# Substitutions in a nanobody designed against Protein C10

The target was bacterial Protein C10.

Target sequence: MSHSTNYRTTLITVAANCTAPLSAPPAKPGTVARMQYEMLLARPCELTSDELLRAVERARKGADAAARLFDKPQACLRASPLVKQYGFGLHHDAEARVALVPVECDDYARLLADPDVRKRPGMRSSRN

Starting nanobody, numbered sequentially along the chain: EVQLVESGGRLVRTGGSLRLSCAASGLTSPYGVDSWFRQAPGKEREVVADITGRGSYTWHADFVKGRFTISRDNAKNTVYLQMNSLKPEDTAVYYCARFIYENYGREIHWGQGTQVTVSS

The two are predicted to dock like this:
Amino acid sequence: MSHSTNYRTTLITVAANCTAPLSAPPAKPGTVARMQYEMLLARPCELTSDELLRAVERARKGADAAARLFDKPQACLRASPLVKQYGFGLHHDAEARVALVPVECDDYARLLADPDVRKRPGMRSSRN
Amino acid sequence: EVQLVESGGRLVRTGGSLRLSCAASGLTSPYGVDSWFRQAPGKEREVVADITGRGSYTWHADFVKGRFTISRDNAKNTVYLQMNSLKPEDTAVYYCARFIYENYGREIHWGQGTQVTVSS
């Protein structure tokens, strides 16, 4: 696997242009945003970024597409709508496993203040 | 193997209250998400509320916030939607859904729906 999207001991923070003071889950079933939200809620700290991207690809396009996903470089979770629009930070632990961290939660503030946790901003959204 | 059966939908007046129930047959997973969705005629199905399998996180859509409350009773394997201050625009078929994500597999189970009608 030459195209990993994983981070370790890193908080992907909400995008600078995300105006929501509170997190708001993606609402539409079957979208990438909703599936990422559901999977991270269901299995916090169990999936790496690479595993999450592959699981969403499998759910949307099937096992063959998922098996080939990393034949080409993929955008990391800084590009996820969760950090761009929906007010969720994404914490990657030392084993690169991902947890959803609502921006209004005390855990978000704690991770943001923790000097041992790297910070990477979510990519800015142009979506209206 | 998981089957979801909604109940409690009926005709009520504006300002009234209802409690919807979603009884599940099957083992409750702590690694799942239960949801209520609704669909009005001619509209797309939309999420109303989410709850985690342990009940540690809940979320409600802005259009029902302060009026509807999702909850669960793990002993009865049942998810509820308490609906207060009902408005005519809440008229819809309400569906419960259970999303289970284990072993990198995805299972989605939908109930058959229960009709809620709010009269003026």

All structures and outcomes described here were computed, and none was measured.

## Y101W

Replacing Tyr101 in the nanobody's CDR3 with tryptophan was predicted to be harmless but no improvement. The tyrosine had hydrogen-bonded to target Glu38. Tryptophan lost that bond but still lay against Glu38 and Met39, while binder Arg106 gained a salt bridge to Glu38 and binder Ser35 a hydrogen bond to target Arg34. These changes may have balanced out. The starting design remained the template, the basis for the next variant.

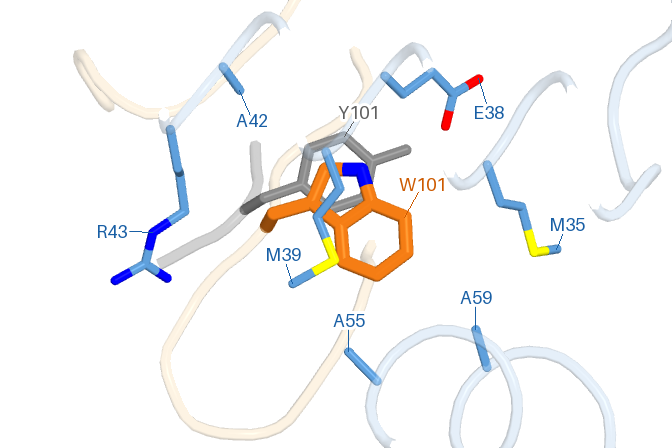
Y101W near target Met35, Glu38, Met39 and Arg43, with the old side chain in gray, the new one in orange and target residues in blue. Throughout, dashed lines are the polar contacts of just the one model drawn; only those that persist from model to model count as bonds in the text.

## S35D and Y57A

Together, S35D in CDR1 and Y57A in CDR2 were predicted to be harmful, and neither was kept. Binder Ser35 had grazed target Arg34, and binder Tyr57 had rested on target Leu41 and Pro102. The variant could not be placed reliably on the target. Losing the aromatic ring was a plausible cause, but the added charge could also have contributed.

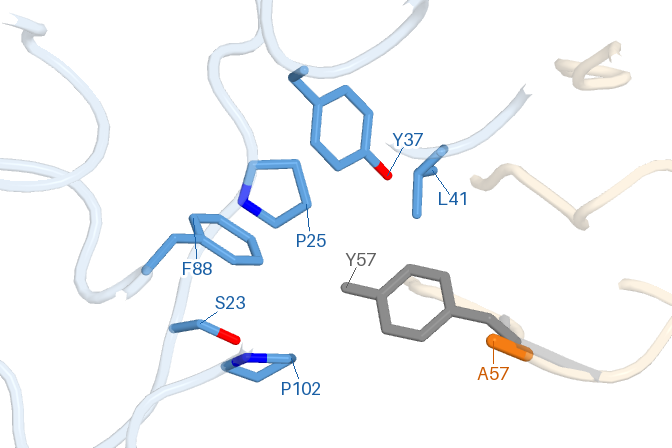
Y57A, laid onto the template's pose, near target Tyr37, Leu41, Phe88 and Pro102.

## F99A and Y104D

The CDR3 pair F99A and Y104D was predicted to be helpful and entered the template. Phe99 had leaned on target Glu38, while Tyr104 had touched target Leu47 and hydrogen-bonded to Glu51. Their smaller replacements hardly reached the target, but binder Ser35 now bonded to target Arg34, binder Arg106 paired with target Glu38, and binder Trp110 met target Pro29. Removing bulk may have let the nanobody settle better, though neither substitution could be credited alone.

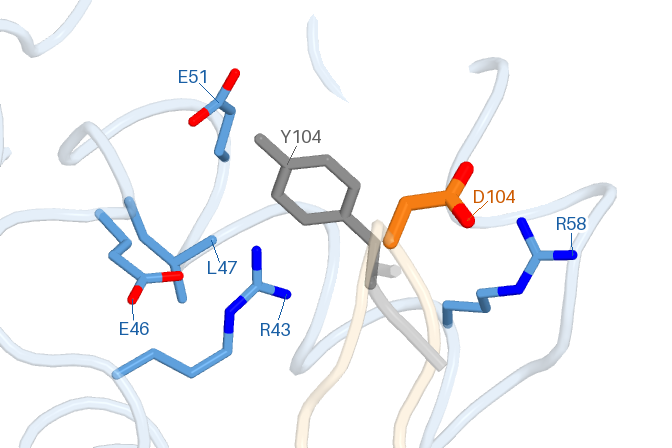
Y104D with target Arg43, Leu47, Glu51 and Arg58.

## D104A

D104A was neutral in the prediction, so the template kept Asp104. Aspartate and alanine both only brushed target Arg58, which suggested that the negative charge at this binder position contributed little.

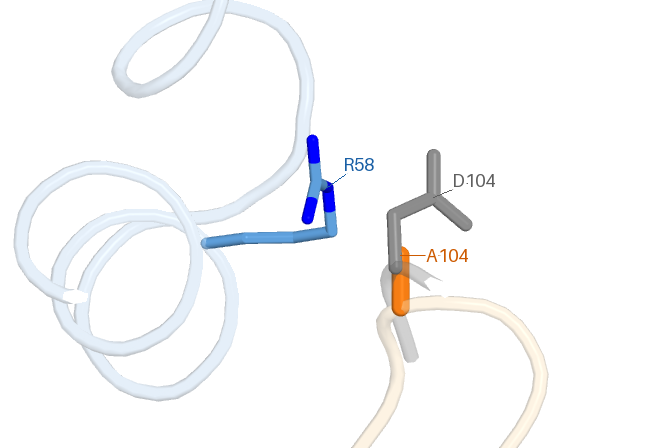
D104A beside target Arg58.

## D50N

In CDR2, D50N was predicted to be very harmful and was rejected. Binder Asp50 had formed a salt bridge with Arg34 and a hydrogen bond with Tyr37, both in a target helix. With asparagine, no dependable binding arrangement emerged. Because the amide is about the same size as the acid but uncharged, the likeliest explanation was the loss of the charge pairing with Arg34.

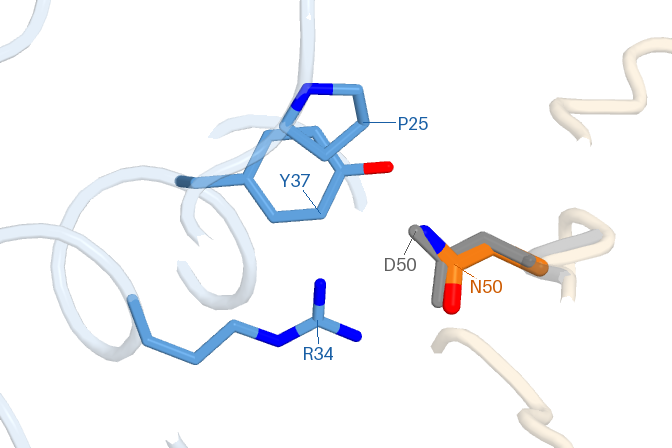
D50N, laid onto the template's pose, with target Pro25, Arg34 and Tyr37.

## A99F and N103A

A variant combining A99F with N103A was predicted to be harmful, and the template stood. The restored Phe99 pressed against target Glu38, while Ala103 lost the faint contact that asparagine had made with target Arg43. Both comparisons at binder position 99 thus favored the design with alanine, although each included a second substitution.

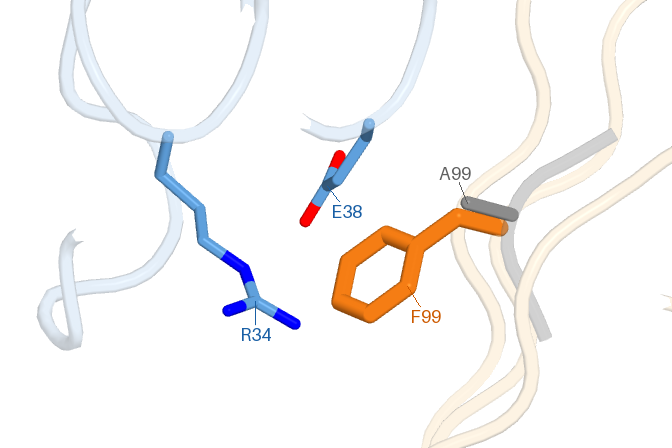
A99F beside target Arg34 and Glu38.

## Y31F

Removing a CDR1 hydroxyl through Y31F was predicted to be harmless, without enough benefit to change the template. Binder Tyr31 had only skimmed target Ala42, whereas phenylalanine lay against target Arg43. Neither the hydroxyl nor this shift in contact appeared to matter much.

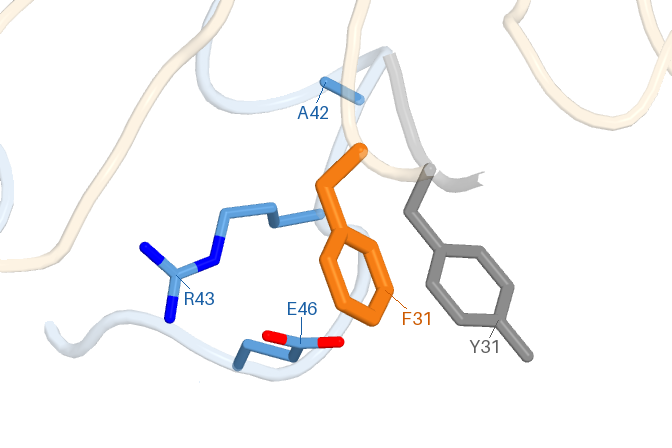
Y31F with target Ala42, Arg43 and Glu46.

## T52Q

The CDR2 substitution T52Q was predicted to be helpful and was carried forward. Threonine had simply rested against target Leu41. Glutamine preserved that contact and added a hydrogen bond to the Leu41 backbone. Its longer side chain probably brought a polar group within reach of a partner that threonine could not use.

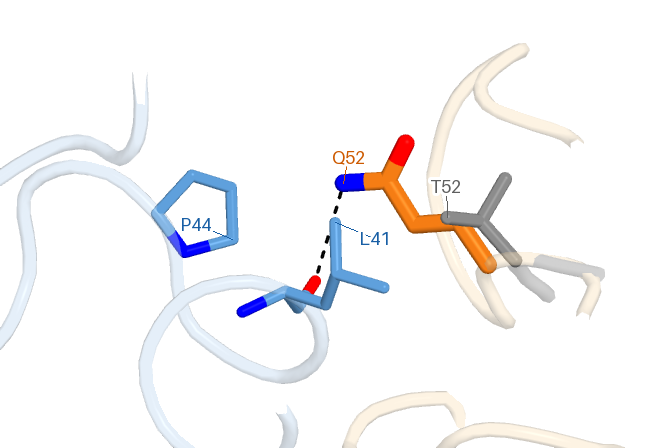
T52Q near target Leu41 and Pro44.

## G32R

G32R in CDR1 joined the template after it was predicted to be helpful. Glycine and arginine each made only marginal contact with target Ala42, so the contacts did not explain the gain. Replacing a flexible glycine can restrict a loop's shape, but that remained conjecture here.

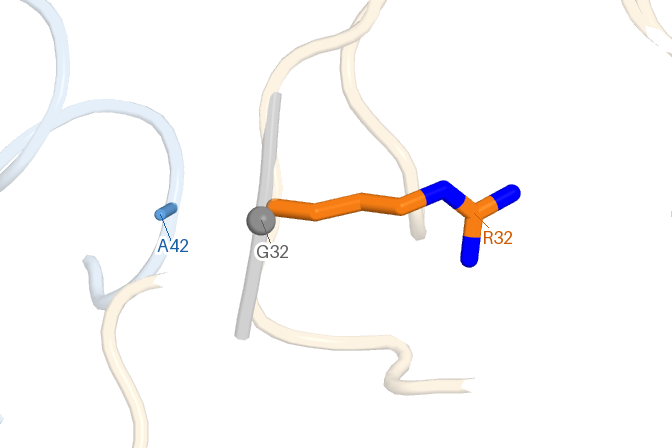
G32R beside target Ala42.

## V33Y and D104N

Pairing V33Y in CDR1 with D104N in CDR3 was predicted to be very harmful, and both were dropped. Binder Val33 had nestled against Glu38, Leu41 and Ala42 on the target helix, while binder Asp104 had barely reached target Arg43 and Arg58. The variant had no trustworthy placement. Since position 104 had tolerated alanine, crowding by the tyrosine was the stronger suspect.

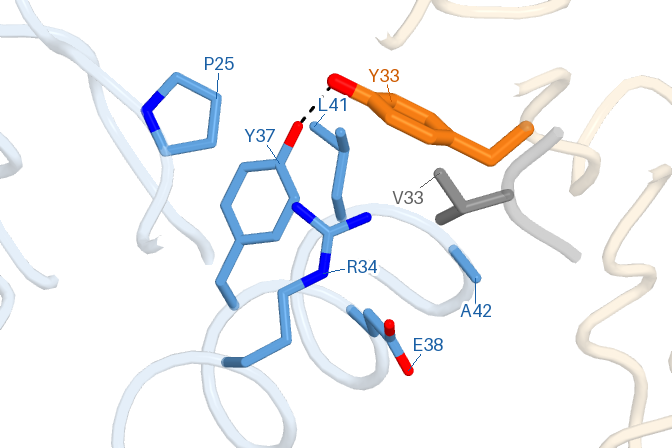
V33Y among target Arg34, Tyr37, Glu38, Leu41 and Ala42.

## V33Y and Y57I

When V33Y was combined with Y57I, the predicted effect was again very harmful, leaving the template unchanged. Binder Val33 had fitted against the helix and binder Tyr57 had covered target Tyr37 and Leu41, but the variant's contacts could not be assigned with confidence. The shared V33Y suggested limited room at position 33, although it was never tried alone and losing Tyr57 may have added to the damage.

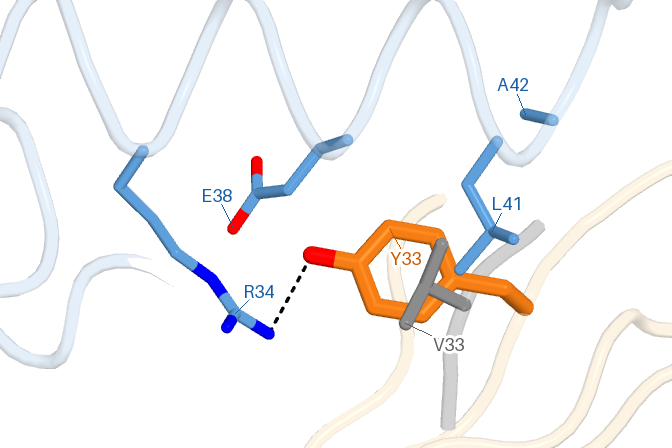
V33Y with target Arg34, Glu38, Leu41 and Ala42.

## Y57P

On its own, Y57P was predicted to be harmful and was set aside. Proline made no lasting contact where tyrosine had covered target Tyr37 and Leu41, and it may also have distorted CDR2. In the binder's framework, Glu44 gained a salt bridge to target Lys28, and Val47 gained contact with target Pro25 and a backbone hydrogen bond to Ala27. These additions apparently did not make up for the loss.

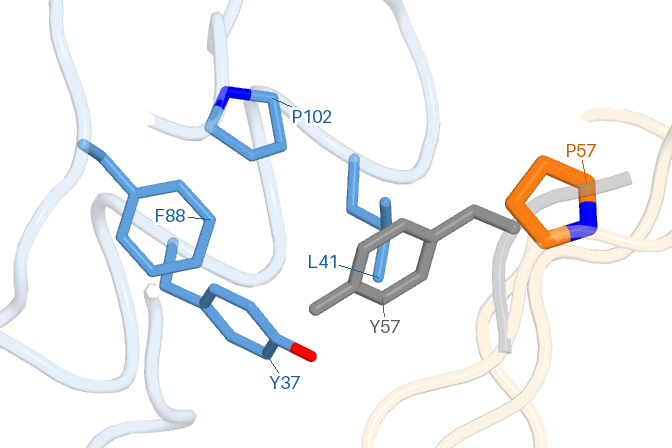
Y57P near target Tyr37, Leu41, Phe88 and Pro102.

## Y57F

The prediction for Y57F was also harmful, so Tyr57 stayed. Phenylalanine held on to target Leu41 but lost the contact with target Tyr37. An aromatic ring alone therefore seemed insufficient. The hydroxyl may have helped position the ring, although it had no modelled hydrogen bond to the target.

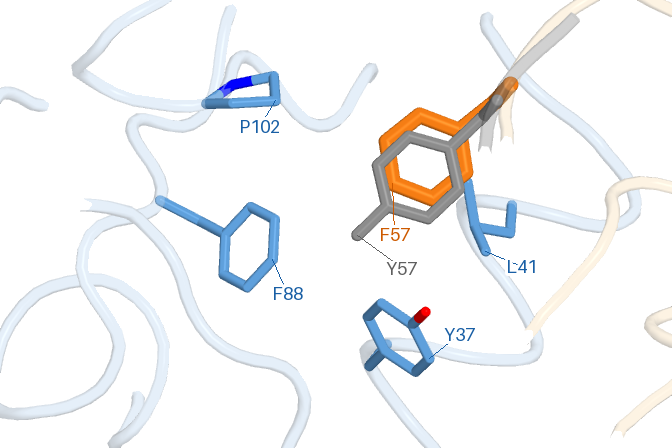
Y57F with target Tyr37, Leu41, Phe88 and Pro102.

## Y101L and G105V

Made together in CDR3, Y101L and G105V were predicted to be helpful, and this variant became the template. Leu101 gave up the tyrosine's hydrogen bond to target Glu38, instead fitting against target Met39, Arg43 and Leu47 and making a backbone hydrogen bond to Arg43. Val105 reached target Arg58, where glycine had made no steady contact.

Nearby, binder Glu102 gained a salt bridge to target Arg43, while binder Ala99 and Arg106 settled against target Glu38 and Met39, respectively. Leucine plausibly suited the nonpolar methionine and leucine side chains it faced, but its share of the gain could not be separated from valine's.

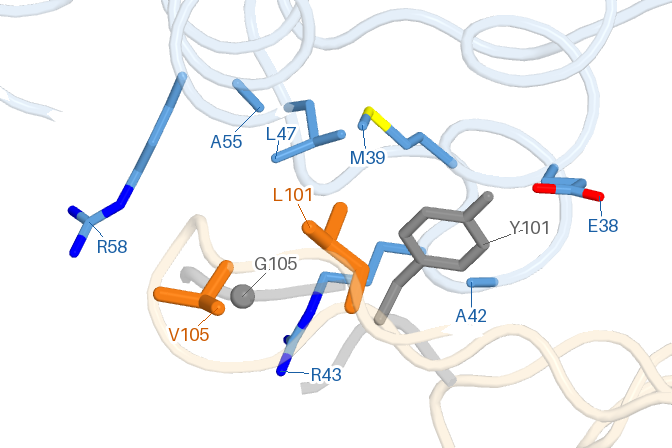
Y101L and G105V with target Glu38, Met39, Arg43, Leu47 and Arg58.

## R106Y

Exchanging arginine for tyrosine in CDR3, R106Y, was predicted to be helpful and was adopted. Arginine had lain along target Met35, Met39 and Ala59 and formed a salt bridge with Glu38. Tyrosine kept those partners, now resting on Glu38 and hydrogen-bonding to it. Its ring probably matched the methionine-rich surface better while still offering the acid a polar partner. The gain came even though binder Val105 lost its contact with target Arg58.

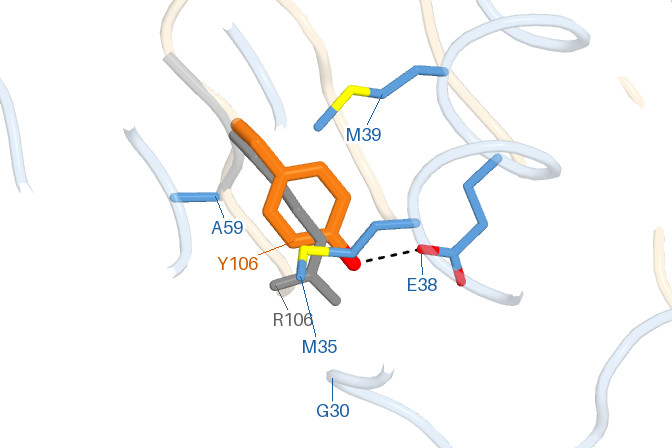
R106Y among target Met35, Glu38, Met39 and Ala59.

## Y31F on the updated template

Tried in this new background, Y31F was once more predicted to be harmless and was not retained. Both rings lay against target Arg43, again suggesting that binder position 31, unlike position 57, had no need of its hydroxyl.

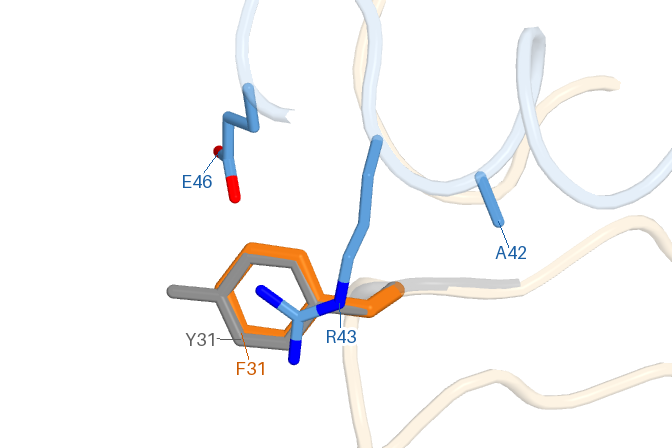
Y31F near target Ala42, Arg43 and Glu46.

## W59F

In CDR2, W59F was predicted to be neutral, and the template kept Trp59. Tryptophan had rested on target Pro25, while phenylalanine also reached target Tyr37, Leu41, Phe88 and Pro102. Binder Val47 gained contact with target Pro25 and a backbone hydrogen bond to Ala27, but binder Tyr57 lost its hold on target Tyr37. That loss may have offset the broader contact.

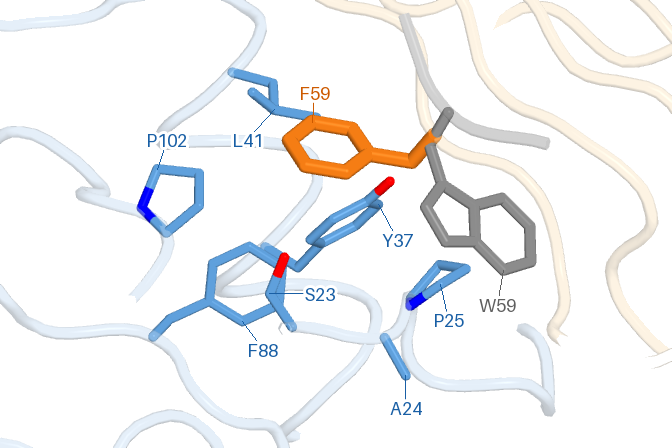
W59F with target Pro25, Tyr37, Leu41, Phe88 and Pro102.

## L101F

L101F was predicted to be harmless but offered no advantage, so leucine remained. Phenylalanine preserved the contacts with target Met39, Arg43 and Leu47, including the backbone hydrogen bond, and extended to Ala55. Binder Trp59 picked up target Ala24, while binder Glu102 lost its salt bridge to target Arg43. The site seemed able to accept either hydrophobic side chain.

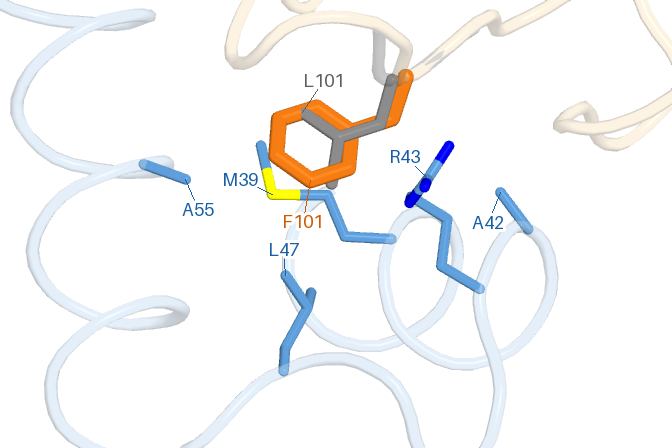
L101F among target Met39, Arg43, Leu47 and Ala55.

## The design carrying G32R, T52Q, F99A, Y101L, Y104D, G105V and R106Y

The best design overall was the template reached with R106Y. It was predicted to be far better than the starting nanobody, and its interface was modelled with confidence.

Final sequence: EVQLVESGGRLVRTGGSLRLSCAASGLTSPYRVDSWFRQAPGKEREVVADIQGRGSYTWHADFVKGRFTISRDNAKNTVYLQMNSLKPEDTAVYYCARAILENDVYEIHWGQGTQVTVSS

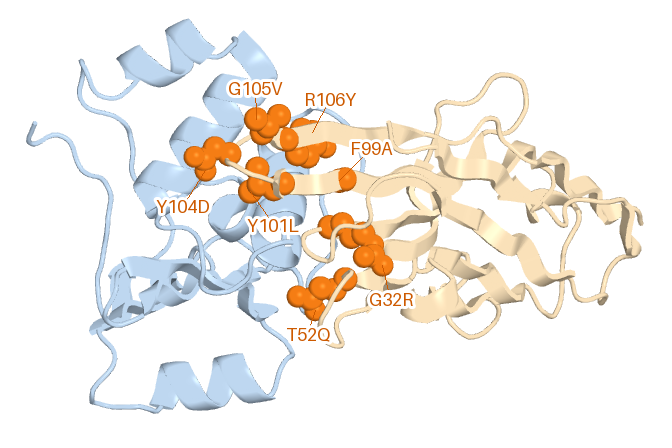
The whole final complex, with the target in pale blue, the binder in pale orange and the side chains that differ from the start as orange spheres.

## What the predictions favored against Protein C10

The predictions favored a binder fitted closely to the target's helical stretch from Arg34 to Ala42. The clearest requirement was a negative charge at binder position 50, where aspartate engaged target Arg34 and Tyr37. Around target Leu41, the preferred binder residues were Gln52, long enough to bond to the backbone, and Tyr57, for which even phenylalanine fell short.

In CDR3, the predictions favored Tyr106, combining an aromatic surface for target Met35 and Met39 with a hydrogen bond to Glu38. Leucine and phenylalanine served about equally at binder position 101, facing target Met39 and Leu47, in designs that also carried Val105. Compact side chains appeared preferable at binder positions 33 and 99, though that evidence came only from paired substitutions. Binder Arg32 was favored over glycine for no evident reason, while positions 31 and 59 accepted phenylalanine and position 104 accepted alanine.

The predictions argued against neutralizing the binder's Asp50, against the replacements tried for Tyr57 and, less certainly, against placing large aromatic rings at positions 33 and 99, directly opposite the target helix.